# Designing a minibinder for urease accessory protein UreF

Target, UreF from Verrucomicrobiales (possibly a single domain): MGLLRTGSDLHSHESDGSRMTTDPWLWLLQANDTAYPSGSYAHSFGLEELVEAGVVTTAADLEAFIGRQILPALLTFEIPFFAKAHAAAVSGNLDELLVLDTELDAWRIPAELRDASRRIGSQRLDLLAQLDPSPLVMEYRSRSPRSHHLVVTALELAAVPVNQAARAFAFQSVAGLAAASMKLMRVGQTACQLVVRRSLATLGESIDDSLSQPVDGWFNPLVEIASLRHARANHRLFIS

Starting binder, 72 residues: MYEILAKARKFNSGLTILQLLIRNEDGEVVAFSAGTDPDDFKPVLELFLSEEKVREALERIKGGNVRFEISP

Predicted complex (target, then binder):
């Protein structure tokens, strides 16, 4: 391999550009495709336990679970937190990404959720390093190889505008639960898709508001998490 | 004694979402939950409080933005 393929090829703008020239929308489709080899996330939300306990057994139960538990968490915490991680990724702020990953770890209070999030994040980060070995991706992976899924997704979608990146992230959560429900209980494909469609309609009405949500006042998730980081005890899970 | 923090957020769509945070006596966050109705918090409150205290907490949470202590 000669030097002519490095320095003297500066006249070829496209060849010297970036391996990140993939259309952001086509990349978003690949990263959110069911064939993308990152694995599933089903048990990270406690759905398996709810199915085993008989609490969630029908499509209507699934829809109620998503609408009463999942969408509220997405709109008030996950999406605003994702937006912070996305902004850090866009600006190339490695230190902020590392801080956010540590803070998110504290918010994953049930150990099973923490471990599942880090496992999926690790798998996706390993793949991202193969597909797009940018300096930021490679250094982040070196410093935080078992990063949480949320932060890795923000890094994956840094070239996608935040409004669309957040939608892709939220879709993964809803679609992942729907896919898991078909494996865990007797919910048909059509019923599952209707649940997803209605859940996404509700999400879409509020997601832009969620993205602009201020984090201030006495009930600030980041402030409350600071005391948890000092304790970091595996005492009580709120649902286990 | 537990400290209960609850916050209500109204979205432009008209959707109201409630957040709940529970801290123990050591100041550790032991639960963080979100819902659309105070009754959505009953299962998580039952992990820490007696039935009578769960009902008391739910009534106080109906007011929206609240912070209070309650015995198990």

The site is mostly helical. It includes a largely nonpolar patch around the target's Pro72, Ala73, Leu75, Thr76 and Phe77, the aromatic Trp107, Trp218 and Phe219, and the charged Arg68, Asp209 and Glu224. The binder meets it mainly with three strands. All structures and binding outcomes here are computational predictions, not experimental measurements.

Each variant is compared with the working design, the best so far, beginning with the starting binder.

## Variant 1

Problem: On binder strand 3, Ala31 grazes target Ile109, Phe32 rests against Phe77 and Trp107, and Ala34 against Pro72 and Ala73. Should Ala31His/Phe32Leu/Ala34Pro be expected to bind worse than the working design?

Solution: Yes, far worse. The model finds no reliable placement, so new contacts are unknown. Losing an aromatic ring and putting proline in a strand are both plausible causes.

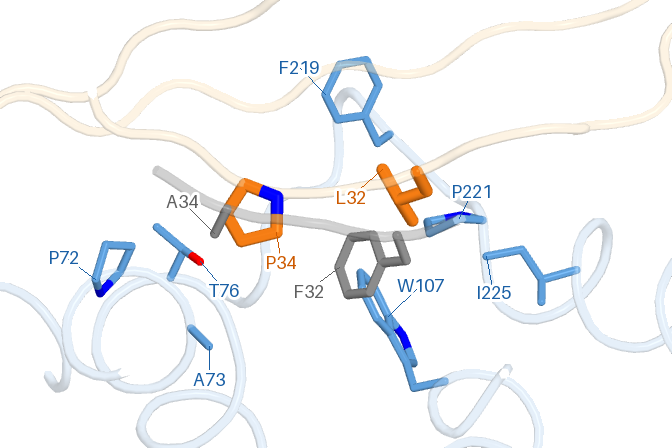
Phe32Leu and Ala34Pro near target Pro72, Ala73 and Trp107, with old side chains gray, new ones orange and target residues blue. Each close-up shows one of several predicted models, with close polar atoms joined by dashes; the text follows the consensus of the predictions, so the two can differ.

## Variant 2

Problem: Binder Leu5 contacts target Trp218 and Phe219, Phe11 spans Leu75, Thr76, Ser206, Asp209 and Ser210, and Ala34 meets Pro72 and Ala73. Is Leu5Gly/Phe11Val/Ala34Ser predicted to bind worse?

Solution: Yes, much worse, again without a dependable pose. Two large nonpolar side chains shrink and a small one turns polar, which probably strips away too much packing.

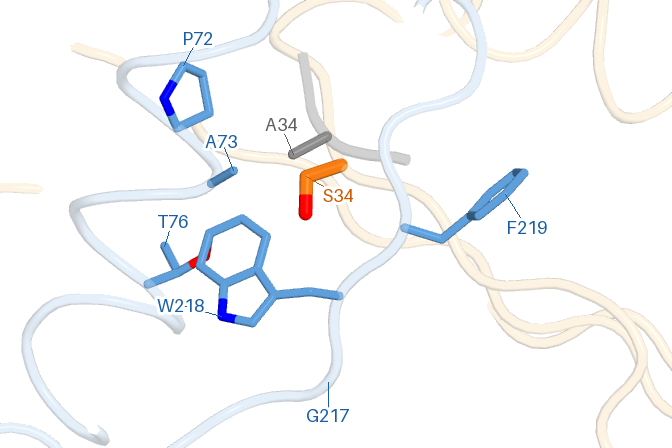
Ala34Ser beside target Pro72, Ala73 and Thr76.

## Variant 3

Problem: In the binder's loops, Asn12 lies against target Asp209 and makes a backbone hydrogen bond with it, while Thr36 skims Gly67, Arg68 and Pro72. What is the predicted consequence of Asn12Lys/Thr36Leu for target engagement?

Solution: Probably stronger engagement, so this becomes the working design. Lys12 keeps the Asp209 contacts, Leu36 settles against Arg68 and Pro72, and binder Asp37 gains a salt bridge to Arg68. Leucine plausibly suits the proline ring and arginine's hydrocarbon stem, though Lys12 may contribute too.

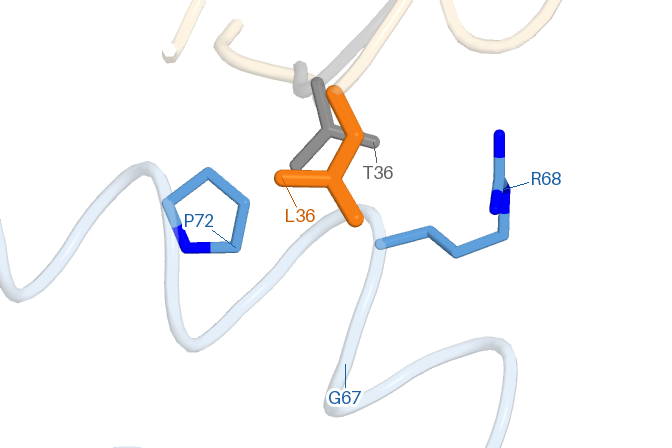
Thr36Leu beside target Gly67, Arg68 and Pro72.

## Variant 4

Problem: Binder Ala6 grazes target Trp218, Glu28 grazes Leu228, and Leu36 covers Arg68 and Pro72. Should Ala6Met/Glu28Asp/Leu36Glu be expected to bind worse than the working design?

Solution: Yes, worse. Met6 remains marginal and Asp28 reaches Leu228, but Glu36 only skims its patch, and binder Leu5 and Lys7 leave target Phe219. The lost packing may explain the decline.

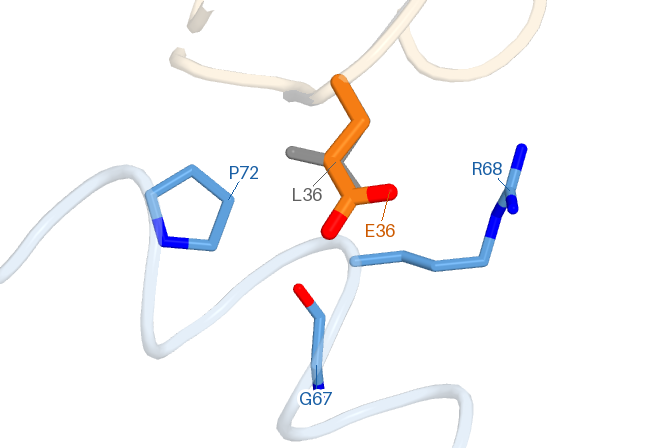
Leu36Glu beside target Gly67, Arg68 and Pro72.

## Variant 5

Problem: Binder Ala6 brushes target Trp218, and Leu15, on strand 2, brushes Leu75 and Ser206. Is Ala6Ser/Leu15Met predicted to bind worse?

Solution: No, about equally, and the working design stays. Ser6 has no lasting contact and Met15 remains peripheral. The pose shifts, dropping contacts with target Phe219 and Glu224 at no evident cost.

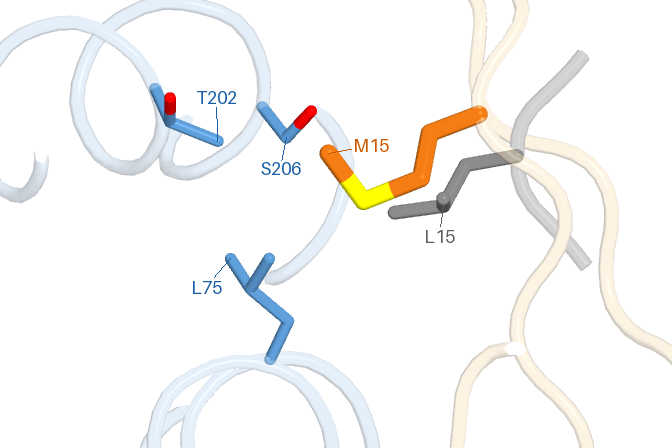
Leu15Met near target Leu75, Thr202 and Ser206.

## Variant 6

Problem: Binder Ala6 grazes target Trp218, Gln19 on strand 2 lies against Thr76, and loop residue Asp26 has no lasting contact. How is Ala6Ser/Gln19Asn/Asp26Lys predicted to affect engagement?

Solution: Probably stronger engagement, and all three mutations are carried forward. In a shifted pose, Asn19 hydrogen-bonds to Thr76, while Ser6 and Lys26 make no stable contact. The shorter amide may fit the threonine better, but its effect is not isolated.

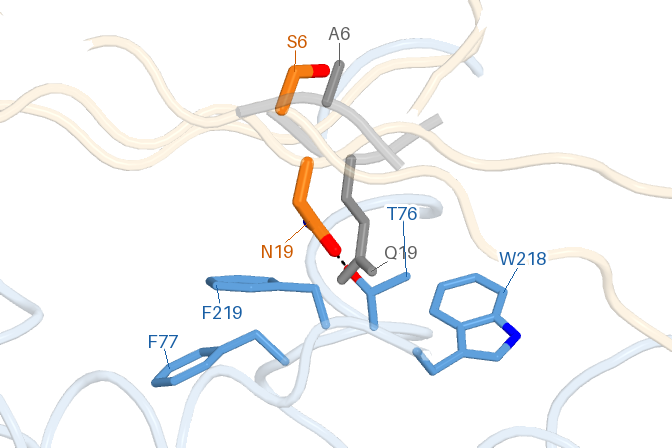
Gln19Asn and Ala6Ser near target Thr76, Phe77, Trp218 and Phe219.

## Variant 7

Problem: Binder Lys12 holds target Asp209, Leu21 on strand 2 meets Trp107, and Leu36 covers Arg68 and Pro72. Should Lys12Arg/Leu21Met/Leu36Asp be expected to bind worse than the working design?

Solution: Yes, far worse. The pose moves, Arg12 and Asp36 form salt bridges to Asp209 and Arg68 respectively, and Met21 adds Phe219 and Glu224. Exposed charge pairs may be poor compensation for leucine's packing at position 36.

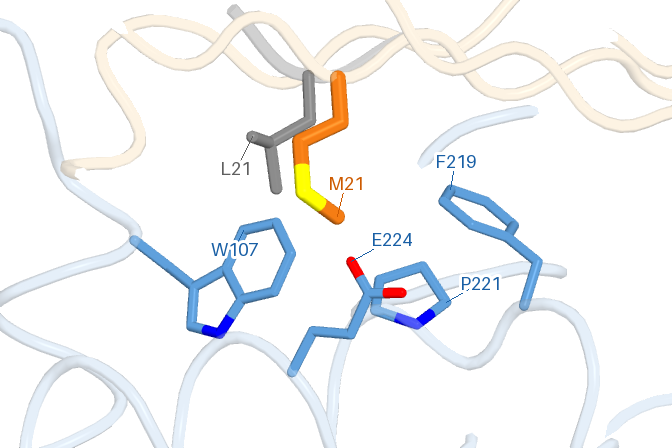
Leu21Met among target Trp107, Phe219, Pro221 and Glu224.

## Variant 8

Problem: Binder Leu15 skims target Leu75 and Ser206, while helix residue Pro43 and loop residue Asn65 make no lasting contact. Is Leu15Met/Pro43Arg/Asn65Glu predicted to bind worse?

Solution: No, about equally, so it is not adopted. Arg43 reaches target Val55, Met15 stays marginal and Glu65 stays clear. These positions seem to lie outside the core interface.

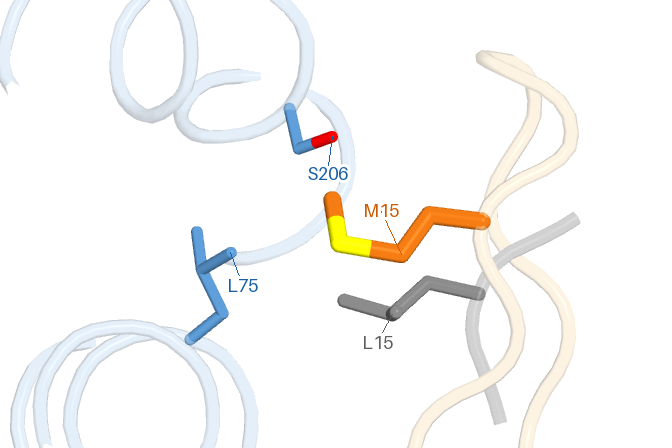
Leu15Met near target Leu75 and Ser206.

## Variant 9

Problem: On binder strand 1, Lys7 lies against target Trp218; on strand 3, Val30 grazes Ile109 and Gly35 grazes Arg68 and Pro72. What does the model predict for engagement with Lys7Phe/Val30Leu/Gly35Phe?

Solution: Probably much weaker engagement. The binder shifts, Phe7 loses Trp218, Leu30 remains marginal, and Phe35 meets Gln69. Binder Asp40 no longer packs against Arg68. A ring in place of glycine may crowd this edge.

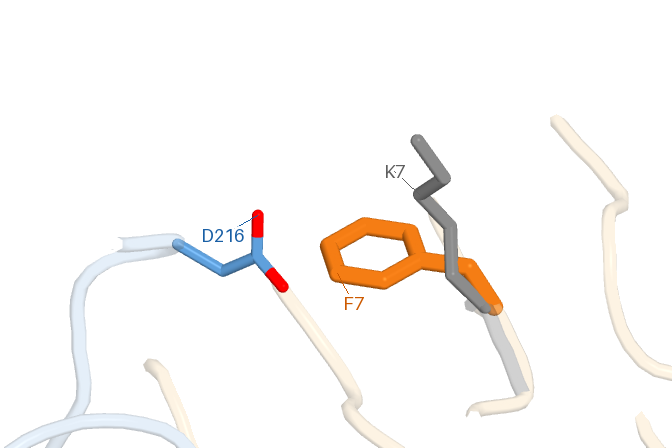
Lys7Phe near target Asp216, with the old binder laid onto the new pose.

## Variant 10

Problem: Binder Arg9 hydrogen-bonds to the backbone of target Asp209, Arg23 forms a salt bridge with Glu224, and Leu36 covers Arg68 and Pro72. Should Arg9Ala/Arg23Leu/Leu36Tyr be expected to bind worse than the working design?

Solution: Yes, far worse. Tyr36 keeps the packing and adds a hydrogen bond to the Gly67 backbone. However, both arginine interactions vanish, Leu23 meets Leu228 instead, and binder Ser13 loses its contacts as the pose shifts. Those polar losses are a likely cause.

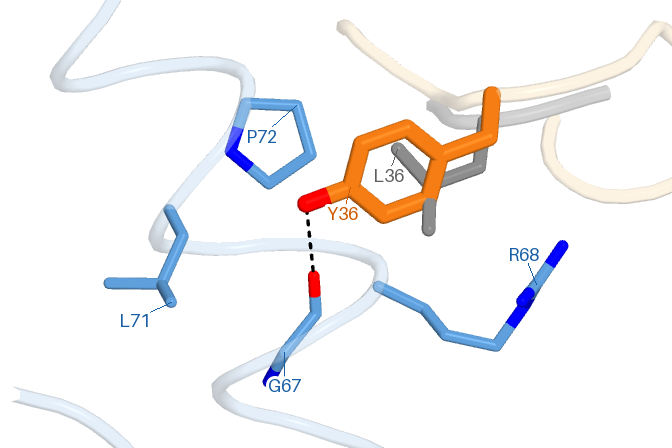
Leu36Tyr beside target Gly67, Arg68, Leu71 and Pro72.

## Variant 11

Problem: Binder loop residue Ser13 touches target Glu205 and hydrogen-bonds to Ser206, while Asn65 is free of the target. Is Ser13Tyr/Asn65Leu predicted to bind worse?

Solution: Yes, worse. In a shifted pose, Tyr13 retains Glu205 but loses the hydrogen bond, and Leu65 stays clear. Tyrosine probably carries its hydroxyl too far out to replace serine's.

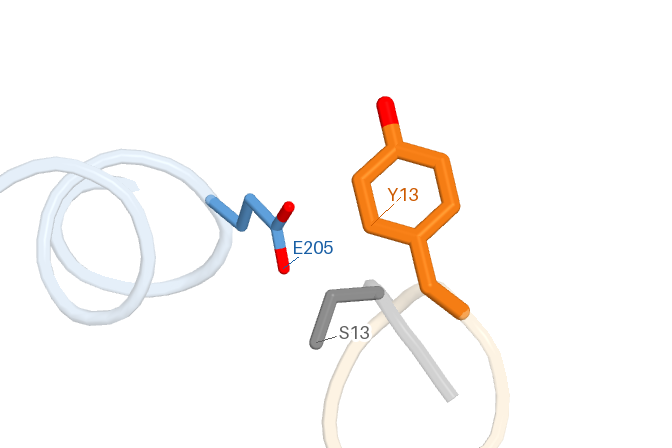
Ser13Tyr near target Glu205, with the old binder laid onto the new pose.

## Variant 12

Problem: Binder Leu15 brushes target Leu75 and Ser206, and helix residue Phe48 has no lasting contact. What is the predicted consequence of Leu15Met/Phe48Tyr for engagement?

Solution: Probably little change, and the working design stands. Met15 stays peripheral and Tyr48 stays clear, although the pose shifts. Both are conservative substitutions away from the main contacts, which may explain the tolerance.

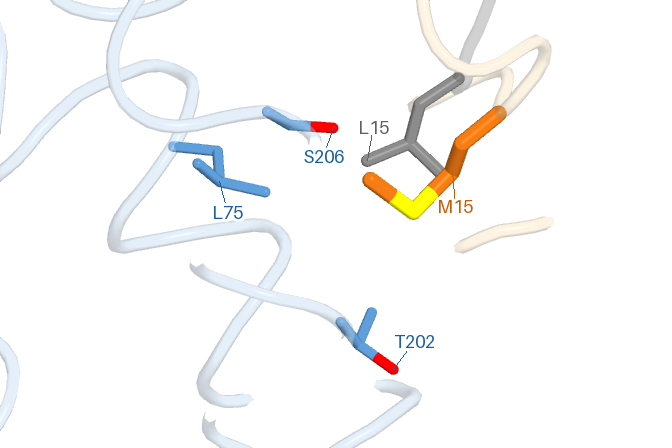
Leu15Met near target Leu75, Thr202 and Ser206.

## Variant 13

Problem: Binder Leu5 and Ala8, on strand 1, have no lasting contact in the working design, while Ala34 sits against target Pro72 and Ala73. Should Leu5Glu/Ala8Glu/Ala34Met be expected to bind worse?

Solution: Yes, far worse. Glu5 stays clear, Glu8 grazes Trp218, and Met34 adds Phe219. The pose shifts, and binder Asn19, Leu21 and Val29 lose target Thr76, Trp107 and Ile109 respectively. Methionine may wedge the sheet away.

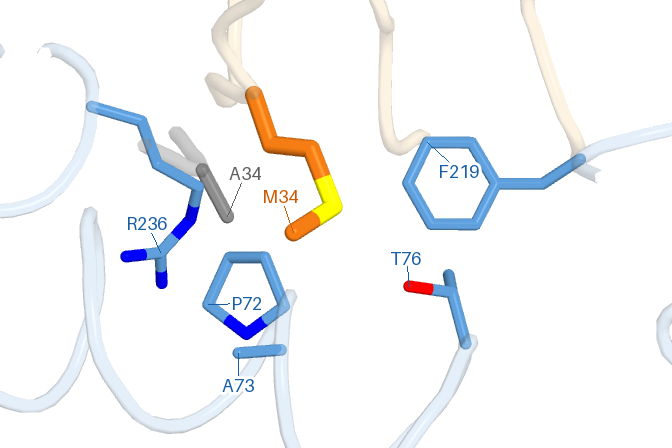
Ala34Met among target Pro72, Ala73, Thr76 and Phe219.

## Variant 14

Problem: Binder Lys10, on strand 1, skims target Asp209, and Leu21 rests on Trp107. Is Lys10Asp/Leu21Thr predicted to bind worse?

Solution: Yes, worse. The pose shifts, Thr21 loses contact, and Asp10 grazes Asp209 and Gln213. Threonine is probably too short to reach the tryptophan, and the two aspartates may also repel.

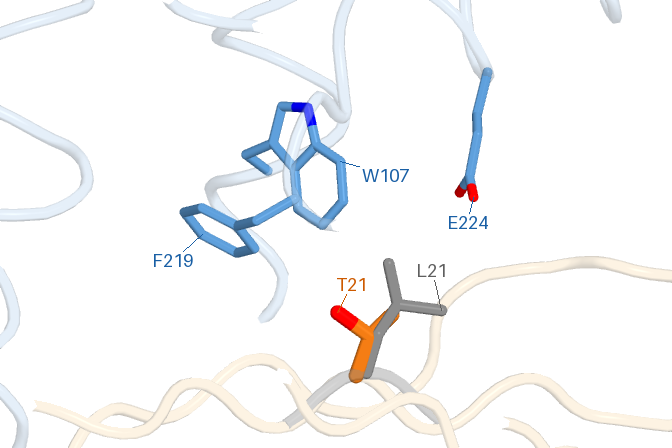
Leu21Thr near target Trp107, Phe219 and Glu224.

## Variant 15

Problem: Binder Arg23, on strand 2, pairs with target Glu224, and Ala34 meets Pro72 and Ala73. How is Arg23Lys/Ala34Leu predicted to affect engagement?

Solution: Probably much weaker engagement. Both new residues keep their partners, yet the pose shifts and the contacts with target Thr76, Trp107 and Ile109 seen to break in variant 13 break again. That repetition suggests excess bulk at position 34.

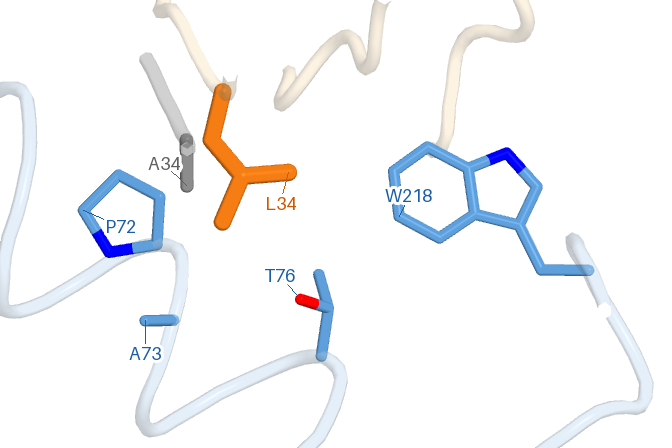
Ala34Leu beside target Pro72, Ala73, Thr76 and Trp218.

## Variant 16

Problem: Binder Asn65, in a loop, and Arg67, on strand 4, make no lasting contact. Should Asn65Arg/Arg67Ser be expected to bind worse than the working design?

Solution: No, about the same, and it is not carried forward. Neither new residue engages the target, which probably explains the result. Binder Asp37 loses its salt bridge to target Arg68 without evident cost.

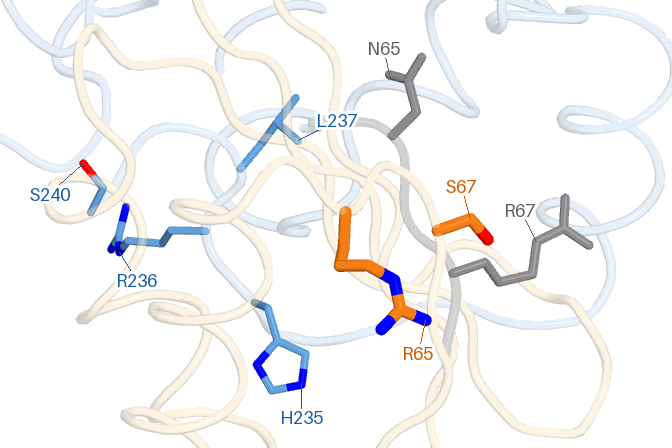
Arg67Ser and Asn65Arg, with target His235, Arg236, Leu237 and Ser240.

## Variant 17

Problem: Binder Lys12 holds target Asp209, Asn19 hydrogen-bonds to Thr76, and Ala34 meets Pro72 and Ala73. Is Lys12Leu/Asn19Val/Ala34Met predicted to bind worse?

Solution: Yes, much worse, with no trustworthy pose. Valine cannot supply asparagine's side-chain hydrogen bond, and methionine again enlarges position 34. Either could contribute, as could the lost charge at position 12.

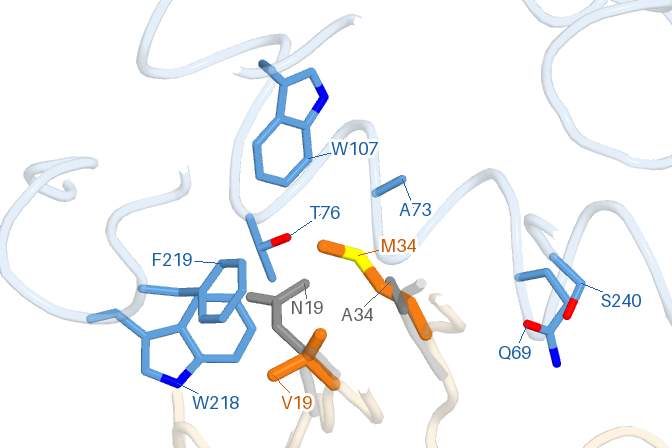
Ala34Met and Asn19Val, with target Ala73, Thr76, Trp107 and Phe219.

## The resulting design

The best design overall is variant 6, which carries Ala6Ser/Asn12Lys/Gln19Asn/Asp26Lys/Thr36Leu. It is predicted to bind better than the starting binder, with a confidently modelled interface.

Final binder: MYEILSKARKFKSGLTILNLLIRNEKGEVVAFSAGLDPDDFKPVLELFLSEEKVREALERIKGGNVRFEISP

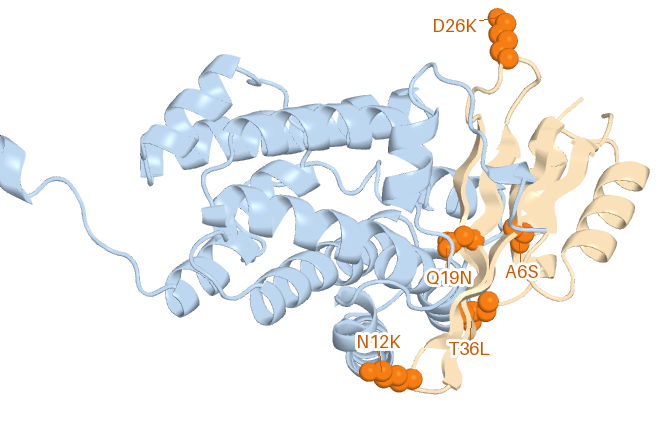
The whole final complex, with the target pale blue, the binder pale orange and side chains that differ from the start as orange spheres.

## What this target wants

The predictions favor a sheet with a close-fitting nonpolar face. Binder Phe11 and Ile17 cover target Leu75 and Thr76, Leu21 reaches Trp107, and Phe32 meets Phe77, Trp107 and Phe219. Position 34 appears to need alanine against Pro72 and Ala73, since every variant that replaces it fares far worse. Leucine is favored at position 36, over Arg68 and Pro72.

Around this core, the model favors short polar side chains at binder Ser13 and Asn19, for target Ser206 and Thr76. It also favors basic residues at binder positions 9 and 12, near target Asp209, and at 23, facing Glu224, along with an acidic Asp40 facing Arg68. Binder positions 15, 43, 48, 65 and 67 look tolerant.

The predictions argue against bulk at binder positions 13, 34 and 35, acids at 36, and shrinking the nonpolar anchors, even when new contacts appear elsewhere. Because every variant combines mutations, each of these preferences is an inference.